Designing an antibody Fv against an archaeal plasmid stabilization protein

The chemical problem here is to cover a mostly helical surface where aromatic and aliphatic side chains sit among charged and polar ones. A binder has to bury the greasy parts without stranding the polar groups. The target is a plasmid stabilization protein from Archaea. All structures and binding verdicts below are computed, and none is measured.

Target: MKVYKGKIKKKITIKLIGDAEKAFRELNRIVGEEYIKGVTNSKEITLLGAISRIFDIISINPFYGENAKKDLIPAEYKQKYDASNLFIVDLPDYWRMVYTLESDEIEIIAFVLDIIDHKGYNKKFRFRKR

Starting Fv: VH: EVQLVESGGGLVRPGRSLRLSCTVSGFDLDEYAMSWVRQAPGKGLEWISFIFSEFAGSTKEYAASVKGRFTISRDDSKNIAYLQMNSLKTEDTAVYYCTRDVGRKWLFYRVIGFGVWGQGTTVTVSS VL: DIQMTQSPSSLSASVGDRVTITCRTSQDINNRLAWYQQKPGKAPKLLIFDAKNLETGVPSRFSGSGSGTVFTLTISSLQPEDFAAYYCQQYFKGPLTFGQGTRLEIK

Computed backbone of the complex, before any changes:
């Protein structure tokens, strides 16, 4: 995976796949129903807003998340997504976003793999700190 | 270029049905909320219905004046949105516009305003 | 339902004038307000969204202001092509609602 090179910037793309895509769609669906009911404050609204802001950040700096050591990458990400690296971002209420970077000479793609709560994160990252 | 083209309008008698189509080009329909807005002759704009992006579960809402009679839908693979109008009344006589929401990247539930409009199709309901 | 009341219902002005159209809402709408222009026989065109944001391709003589329950559309130097009806619209919550419209005539 190529590192960001300063003056000449690669095109950066964010794609949600797998469990992250499902969680993201469900979050958008819930907030949409809240919108129809006139709800303006909720945990879901806060979480979706935070995710959107992080996507804006990653679109400029794809290395924003905390890079997990390769030995500590849970096997399920390697098996399910063939991920060779992981980046982790803290979200409100102890949620986490997990993504992997793939790049070539002209672009970097951030594949978002998971958007999970504290319990799900601890289960998948048994020996990880907060 | 981004375009919306309505079709299916015409003259119908009260109690009958029509289906309006909105064919889109120049963008991926699946990322956007879509609405129908009508304008009776000499009157102002009236919002009828919206449907959210499929990424937000394609949730629908209707104005009270049409709820239970009109159904909005979308076929994103064909880039077409629809308005099924049943039990038509004379007060449904109007120009019907389809509209695309401005949209906000990653916030697929959100309605922000109607950034793209079709030319309209006329529905006349009379005996 | 959120009621939207525009004032004035109509007005006449000369080329070069500064024109202000007001939209009042029955409750706070968190700046989720759009302004549209509609010329006779044409579809509406979005001018302003989120109360103050100018849509791409809209001339800079148009501006939006206000917050809470009172919003204004301003045309700083009226041009002949600005003859149209103007509508505000809230999208804070459903059902979405439009103002009754303001007809602007150029003298």
């Amino acid at each position: 995976m190529k590192v960001y090179k300063g003056k000449i910037k690669k095109k950066i793309t964010i794609k949600l796949i797998g469990d992250a895509e499902k969680a993201f769609r469900e979050l958008n669906r819930i907030v949409g129903e809240e919108y129809i009911k006139g709800v303006t404050n909720s945990k879901e609204i806060t979480l979706l807003g935070a995710i959107s802001r992080i996507f804006d950040i990653i679109s400029i700096n794809p290395f924003y998340g905390e890079n997990a050591k390769k030995d500590l990458i849970p096997a399920e990400y390697k098996q399910k997504y063939d991920a060779s690296n992981l980046f982790i971002v803290d979200l409100p209420d102890y949620w986490r976003m997990v993504y992997t970077l793939e790049s070539d000479e002209i672009e970097i793609i951030a594949f978002v793999l998971d958007i999970i709560d504290h319990k799900g994160y601890n289960k998948k990252f048994r020996f990880r700190k907060r | 270029e981004v375009q919306l083209v309505e079709s299916g309008g015409g003259l119908v008698r009260p109690g009958r049905s029509l289906r309006l189509s909105c064919t889109v080009s120049g963008f991926d329909l699946d990322e956007y909320a879509m609405s129908w807005v009508r304008q009776a002759p000499g009157k102002g704009l009236e919002w009828i219905s919206f449907i959210f992006s499929e990424f937000a579960g394609s949730t629908k809402e209707y104005a009270a004046s049409v709820k239970g009679r009109f159904t909005i839908s979308r076929d994103d693979s064909k880039n077409i949105a629809y308005l099924q109008m049943n039990s038509l009344k004379t007060e449904d006589t109007a120009v019907y516009y389809c509209t695309r929401d401005v949209g906000r990247k990653w916030l697929f539930y959100r309605v922000i305003g109607f950034g793209v409009w079709g030319q309209g199709t006329t529905v006349t309901v009379s005996s | 339902d959120i009621q939207m009341t525009q004032s004035p219902s109509s007005l006449s002005a000369s080329v070069g004038d500064r024109v202000t159209i007001t939209c009042r809402t029955s409750q706070d709408i968190n700046n989720r307000l759009a302004w549209y222009q509609q010329k006779p026989g044409k579809a509406p065109k979005l001018l302003i969204f989120d109360a103050k944001n100018l849509e791409t391709g809209v001339p800079s003589r148009f501006s939006g202001s206000g917050s809470g329950t009172v919003f204004t559309l301003t045309i700083s130097s009226l041009q002949p092509e600005d003859f149209a009806a103007y509508y505000c619209q809230q999208y804070f919550k459903g059902p979405l609602t439009f103002g009754q419209g303001t007809r602007l005539e150029i003298k």

Numbering is sequential along each chain. Binder residues carry VH or VL, and all others belong to the target. Each round is compared with the reference, meaning the best design so far.

Round 1. The swaps are VH A56→T, VH W106→S and VL Y91→F. The alanine touches N28, the tryptophan lies against I14, L16, F24, S52 and F55, and the tyrosine has a backbone hydrogen bond to Y35. The predicted outcome is a steep decline, with no reliable docking. Stripping the indole from that largely hydrophobic patch is the likeliest cause, though it isn't tested alone.

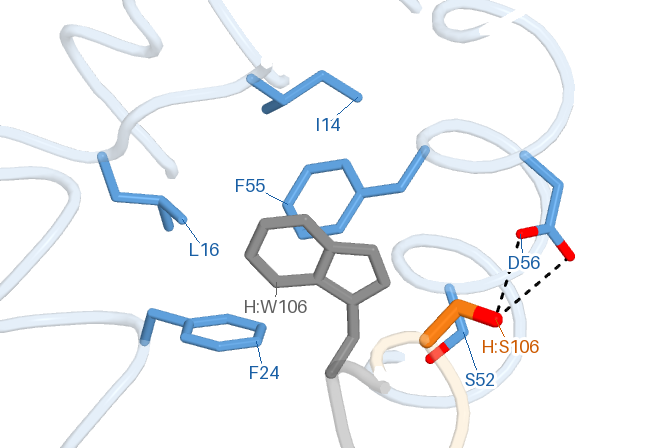
VH W106→S beside target I14, L16, F24, S52, F55 and D56, with the old side chain gray, the new one orange and the target blue. These views use one predicted model apiece and draw its polar contacts as dashes; the text goes by what most predictions agree on, which may be fewer bonds.

Round 2. Here we examine VH F108→Y, where the CDR-H3 ring rests on F24 and N28 and has a backbone hydrogen bond to N28. Predicted binding is enhanced, and this becomes the reference. Tyrosine makes the same contacts, so they don't explain the gain, though a hydroxyl may suit this partly polar spot.

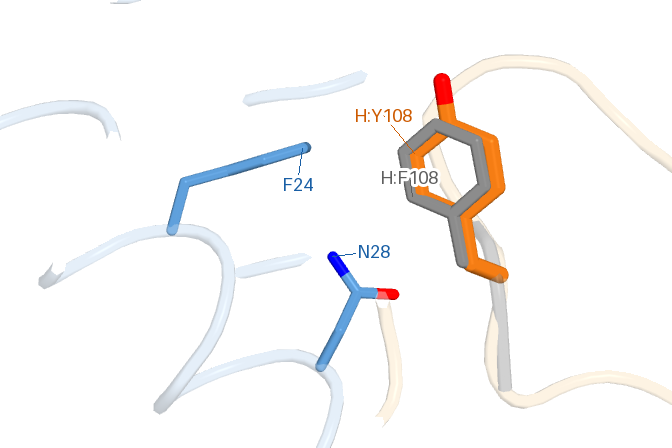
VH F108→Y with target F24 and N28.

Round 3. This variant combines VH F52→L, VH T59→R and VL Y91→F. The old residues respectively cover G32, Y35 and I36, touch I36, and hydrogen-bond to Y35. It is predicted to underperform the reference. The arginine gains a salt bridge to E33 and the VL backbone bond survives, but the leucine has no stable hold on the target. Possibly the new ion pair can't repay the lost aromatic packing.

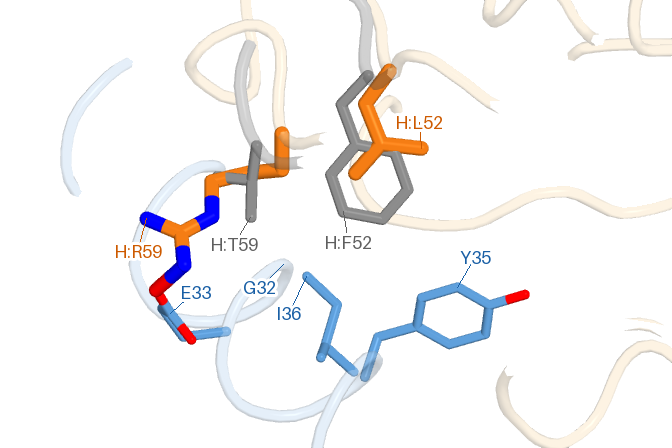
VH T59→R and VH F52→L with target G32, E33, Y35 and I36.

Round 4. Next we model VH V111→I, VL K93→F and VL P95→H. The valine grazes Y35, the lysine lies against loop residue G38, and the proline has no lasting contact. The set appears to enhance predicted binding, and all three carry forward. Isoleucine now packs against Y35, phenylalanine covers G38, and the histidine stays off the target. VL G94 also gains a backbone-to-backbone hydrogen bond with Y35. A snugger fit around Y35 is plausible, but no single swap can take the credit.

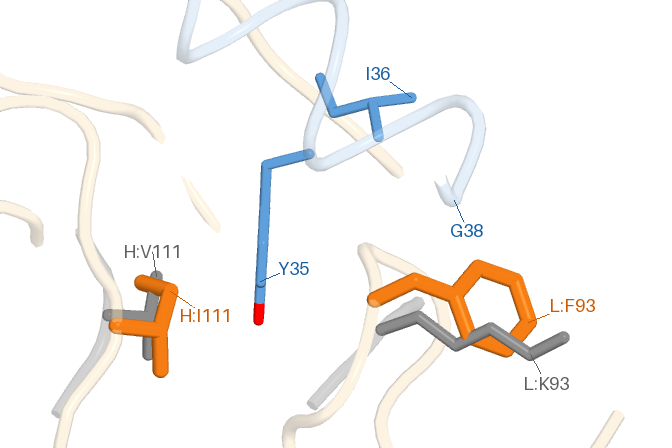
VL K93→F and VH V111→I with target Y35, I36 and G38.

Round 5. Consider VH F50→L, VH Y108→N and VL Y91→E. These replace rings that respectively contact Y35 and I36, sit on F24 and N28, and belong to a residue backbone-bonded to Y35. The computed verdict is strongly unfavorable, and no trustworthy pose emerges. Removing so much aromatic surface at once probably undermines both ends of the interface.

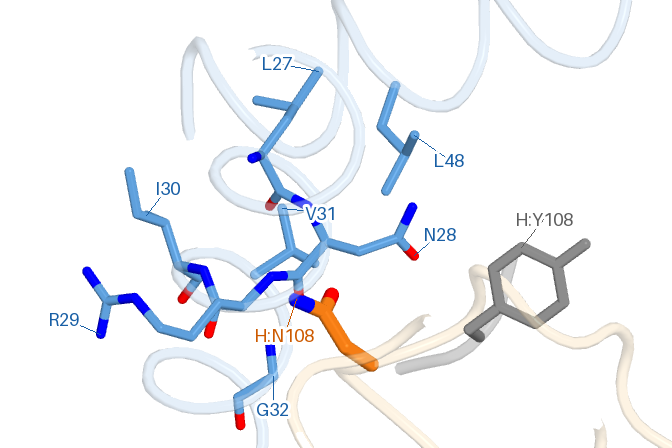
VH Y108→N, laid onto the earlier design's pose, with target N28, V31, G32 and L48.

Round 6. VH Y109→G removes a ring that leans on V31 and L48. Binding-wise, the variant is predicted to be improved, and it becomes the reference. Glycine only brushes N28, V31, G32 and Y35, so added contact isn't the explanation. It may relieve crowding against the helix or let CDR-H3 bend more comfortably.

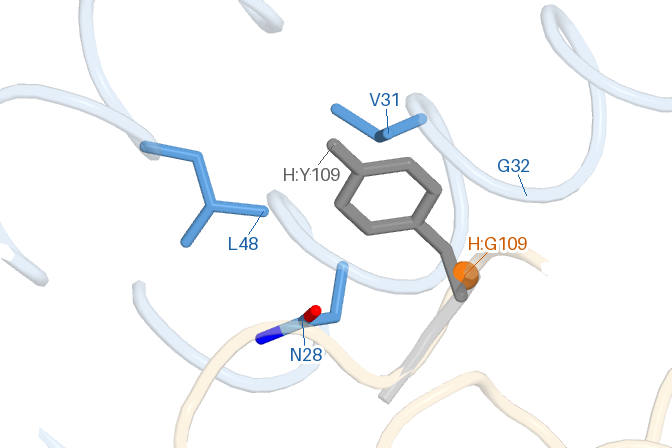
VH Y109→G with target N28, V31, G32 and L48.

Round 7. The change is VH G57→Q, at a CDR-H2 glycine that skims R29. The result is a large drop in predicted binding, and the model finds no convincing complex. The loop may need glycine's backbone freedom, or there may be no room for a side chain.

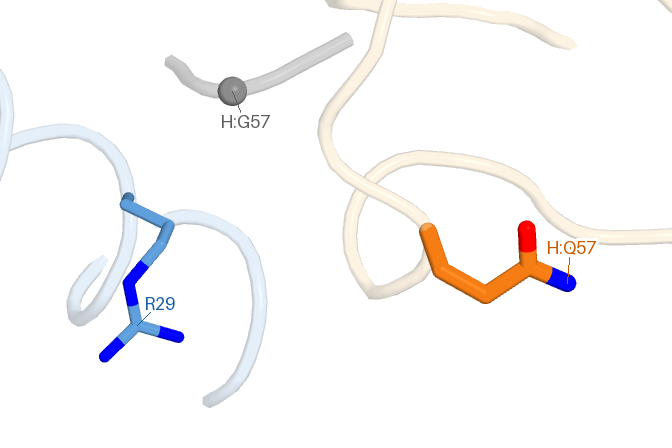
VH G57→Q, laid onto the earlier design's pose, with target R29.

Round 8. Now take VH L107→N, VH G109→I and VL L96→F. The VH leucine packs against L48 and S52, the glycine skims the helix, and the VL leucine grazes Y35. Predicted binding is sharply diminished. Isoleucine reaches N28, V31, G32 and L48 and phenylalanine meets Y35, but asparagine hardly holds the leucine's partners. VH F50 also loses Y35 and I36, and VH E54 loses its salt bridge to R25. The added bulk may be levering CDR-H2 away.

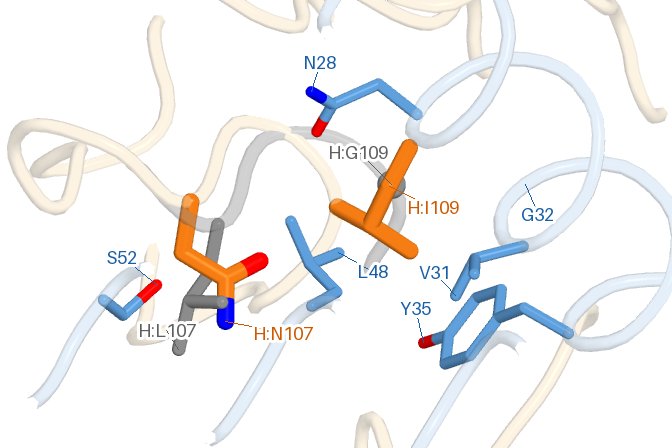
VH G109→I and VH L107→N with target N28, V31, G32, Y35, L48 and S52.

Round 9. This binder carries VH F52→I, VH Y108→F and VH R110→I. The old residues respectively cover G32, Y35 and I36, engage F24 and N28, and touch Y35. It is predicted to fall far short of the reference. The latter two positions keep their partners, but VH I52 just grazes Y35, and the VH R104 salt bridge to D56 disappears. Losing the flat ring at VH 52 and undoing round 2 could both contribute.

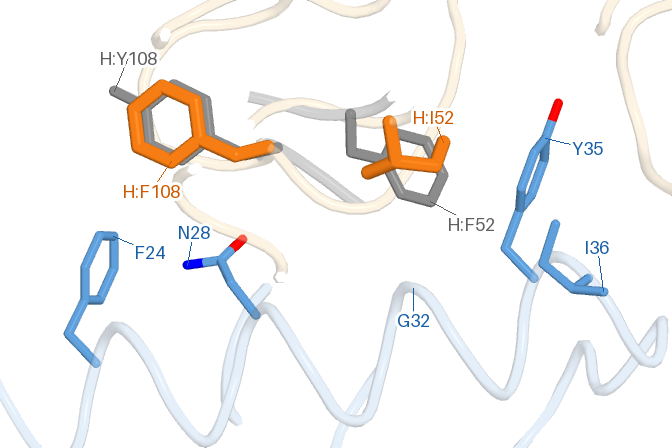
VH Y108→F and VH F52→I with target F24, N28, G32, Y35 and I36.

Round 10. We model VH F52→Y alone, adding a hydroxyl to the ring over G32, Y35 and I36. It appears to impair predicted binding severely. Tyrosine keeps G32 and I36 but loses Y35, as do VH F50, VH I111 and VL Y91. The hydroxyl probably disturbs a close fit. Together with the leucine and isoleucine variants, this suggests a space shaped for phenylalanine.

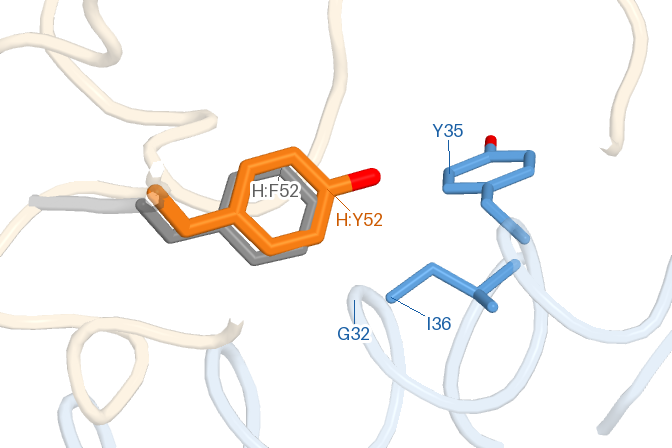
VH F52→Y with target G32, Y35 and I36.

Round 11. Consider VH Y108→R, VH G109→V and VL G94→W. The tyrosine sits on F24 and N28, the VH glycine skims the helix, and the VL glycine is backbone-bonded to Y35. The computed verdict is heavily unfavorable, and the Fv docks differently. Valine lands on I14, L16 and F55, tryptophan takes over F24 and N28, and arginine finds no steady partner. The original arrangement presumably can't accommodate this combination.

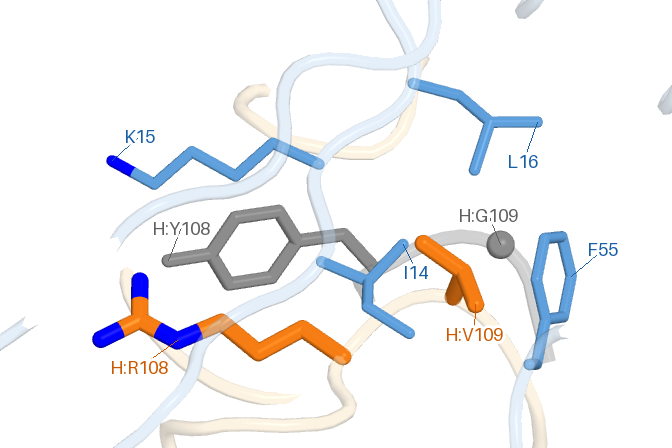
VH G109→V and VH Y108→R, with the old binder laid onto the new pose, beside target I14, K15, L16 and F55.

Round 12. The swaps are VH T59→F, VH L107→K and VL F93→P, at residues touching I36, the L48/S52 pair and G38 respectively. Predicted binding is badly impaired. Phenylalanine spreads across R29, G32, E33 and I36, proline adds Y35 and T40, and lysine keeps the leucine's partners. However, VH A56 loses N28, VH E61 loses I36, and the salt bridge to D56 goes. A charge beside L48 may be costly, though the swaps can't be separated.

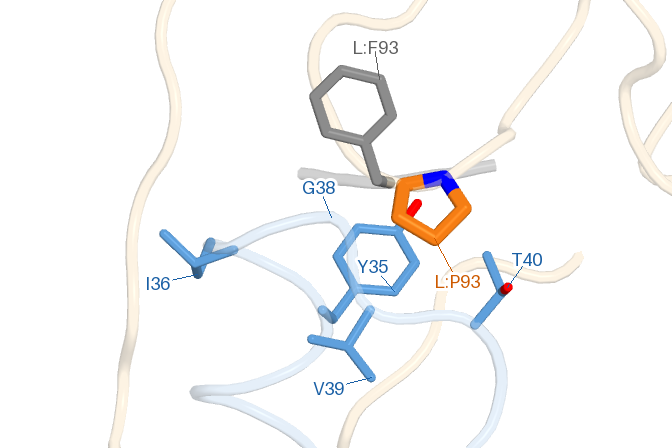
VL F93→P with target Y35, I36, G38, V39 and T40.

Round 13. The change is VL F93→Y, on the ring covering G38. The predicted outcome is essentially no change, so the reference stays. Tyrosine keeps G38 and shows a backbone hydrogen bond to Y35. Either ring seems to suit this loop.

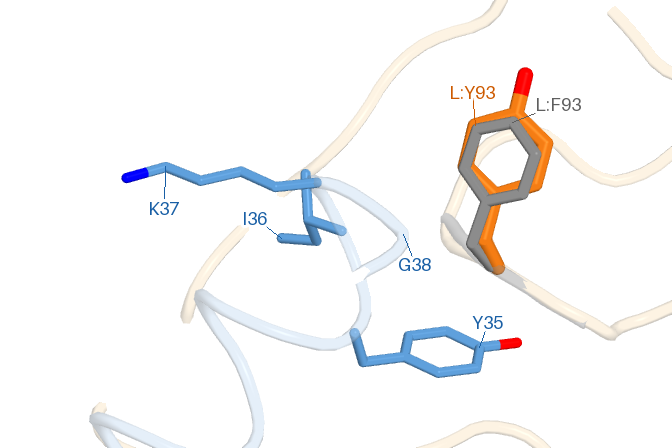
VL F93→Y with target Y35, I36, K37 and G38.

Round 14. Here we examine VL Y91→V, VL F92→Y and VL G94→M. The tyrosine and glycine make backbone bonds to Y35, and the phenylalanine touches T40. Predicted binding is about the same, and none is kept. Valine retains the backbone bond, which needs no ring, and the new tyrosine retains T40. Methionine trades its position's hydrogen bond for packing on Y35 and I36, perhaps an even exchange.

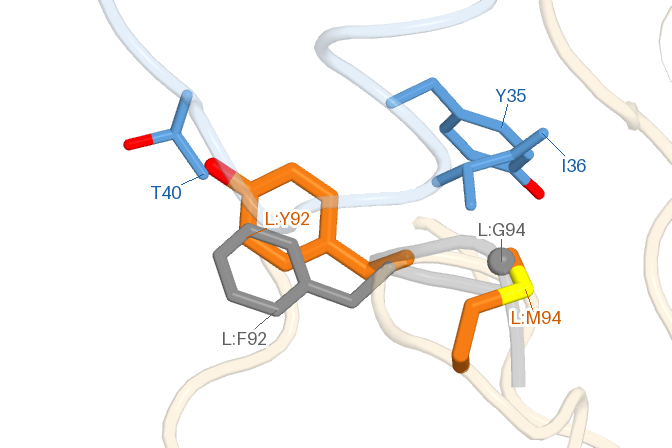
VL F92→Y and VL G94→M with target Y35, I36 and T40.

Round 15. VH Y108→G deletes the ring on F24 and N28. This binder is predicted to trail the reference by a wide margin. The backbone bond to N28 survives, but the packing is gone, and VH W106 loses both S52 and its own backbone bond to N28. The ring likely braces the tryptophan as well as covering F24.

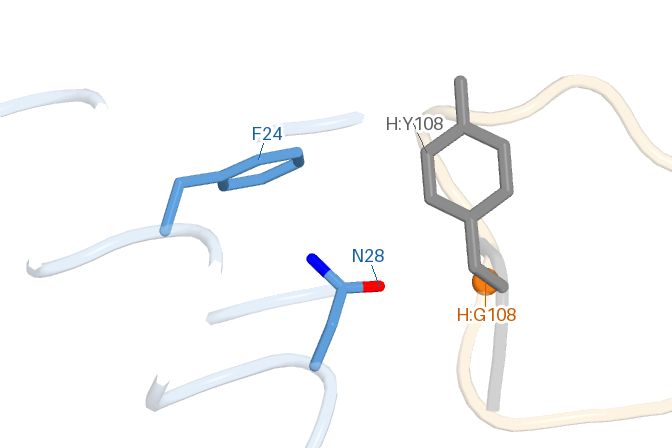
VH Y108→G with target F24 and N28.

Round 16. We model VH I111→L, at a side chain resting on Y35. It appears to leave predicted binding about unchanged, and isoleucine stays. Leucine also packs against Y35, so the branching pattern seems to matter little.

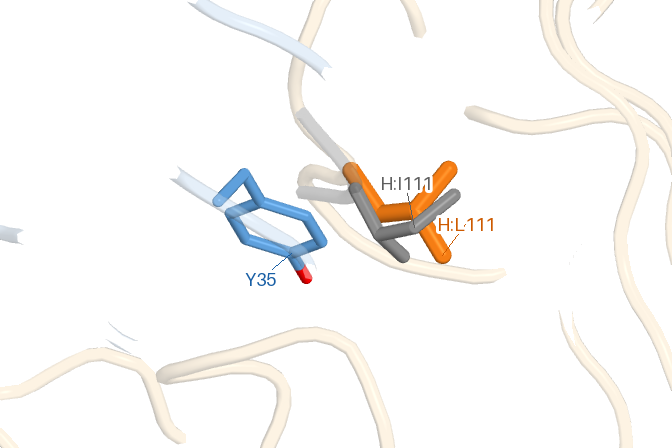
VH I111→L with target Y35.

The best design overall is the one from round 6, carrying VH F108→Y, VH Y109→G, VH V111→I, VL K93→F and VL P95→H. Its modeled interface is confident, and it is predicted to bind far better than the start.

Final Fv: VH: EVQLVESGGGLVRPGRSLRLSCTVSGFDLDEYAMSWVRQAPGKGLEWISFIFSEFAGSTKEYAASVKGRFTISRDDSKNIAYLQMNSLKTEDTAVYYCTRDVGRKWLYGRIIGFGVWGQGTTVTVSS VL: DIQMTQSPSSLSASVGDRVTITCRTSQDINNRLAWYQQKPGKAPKLLIFDAKNLETGVPSRFSGSGSGTVFTLTISSLQPEDFAAYYCQQYFFGHLTFGQGTRLEIK

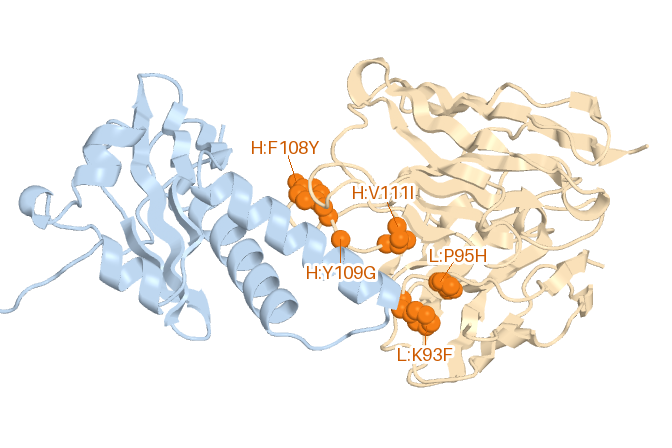
The final complex, with the target pale blue, the binder pale orange and side chains that differ from the start as orange spheres.

So what does this target want? On the patch from I14 and L16 to F24, L48 and F55, the predictions favor large hydrophobic side chains in CDR-H3. Tyrosine is preferred at VH 108, and VH W106 and VH L107 look worth keeping, although they were only changed alongside other swaps. Around Y35 and I36, the predictions favor phenylalanine at VH 52, supported by VH F50 and isoleucine or leucine at VH 111. CDR-L3 is more forgiving, offering backbone hydrogen bonds to Y35 and either phenylalanine or tyrosine over G38. VH E54 and VH R104 add salt bridges to R25 and D56.

The predictions also favor glycine at VH 57 and VH 109. Avoid bulk at those positions, a hydroxyl at VH 52, and losing the ring at VH 108. Be wary of new contacts that displace existing ones, since several variants gain packing locally and still fall in predicted binding.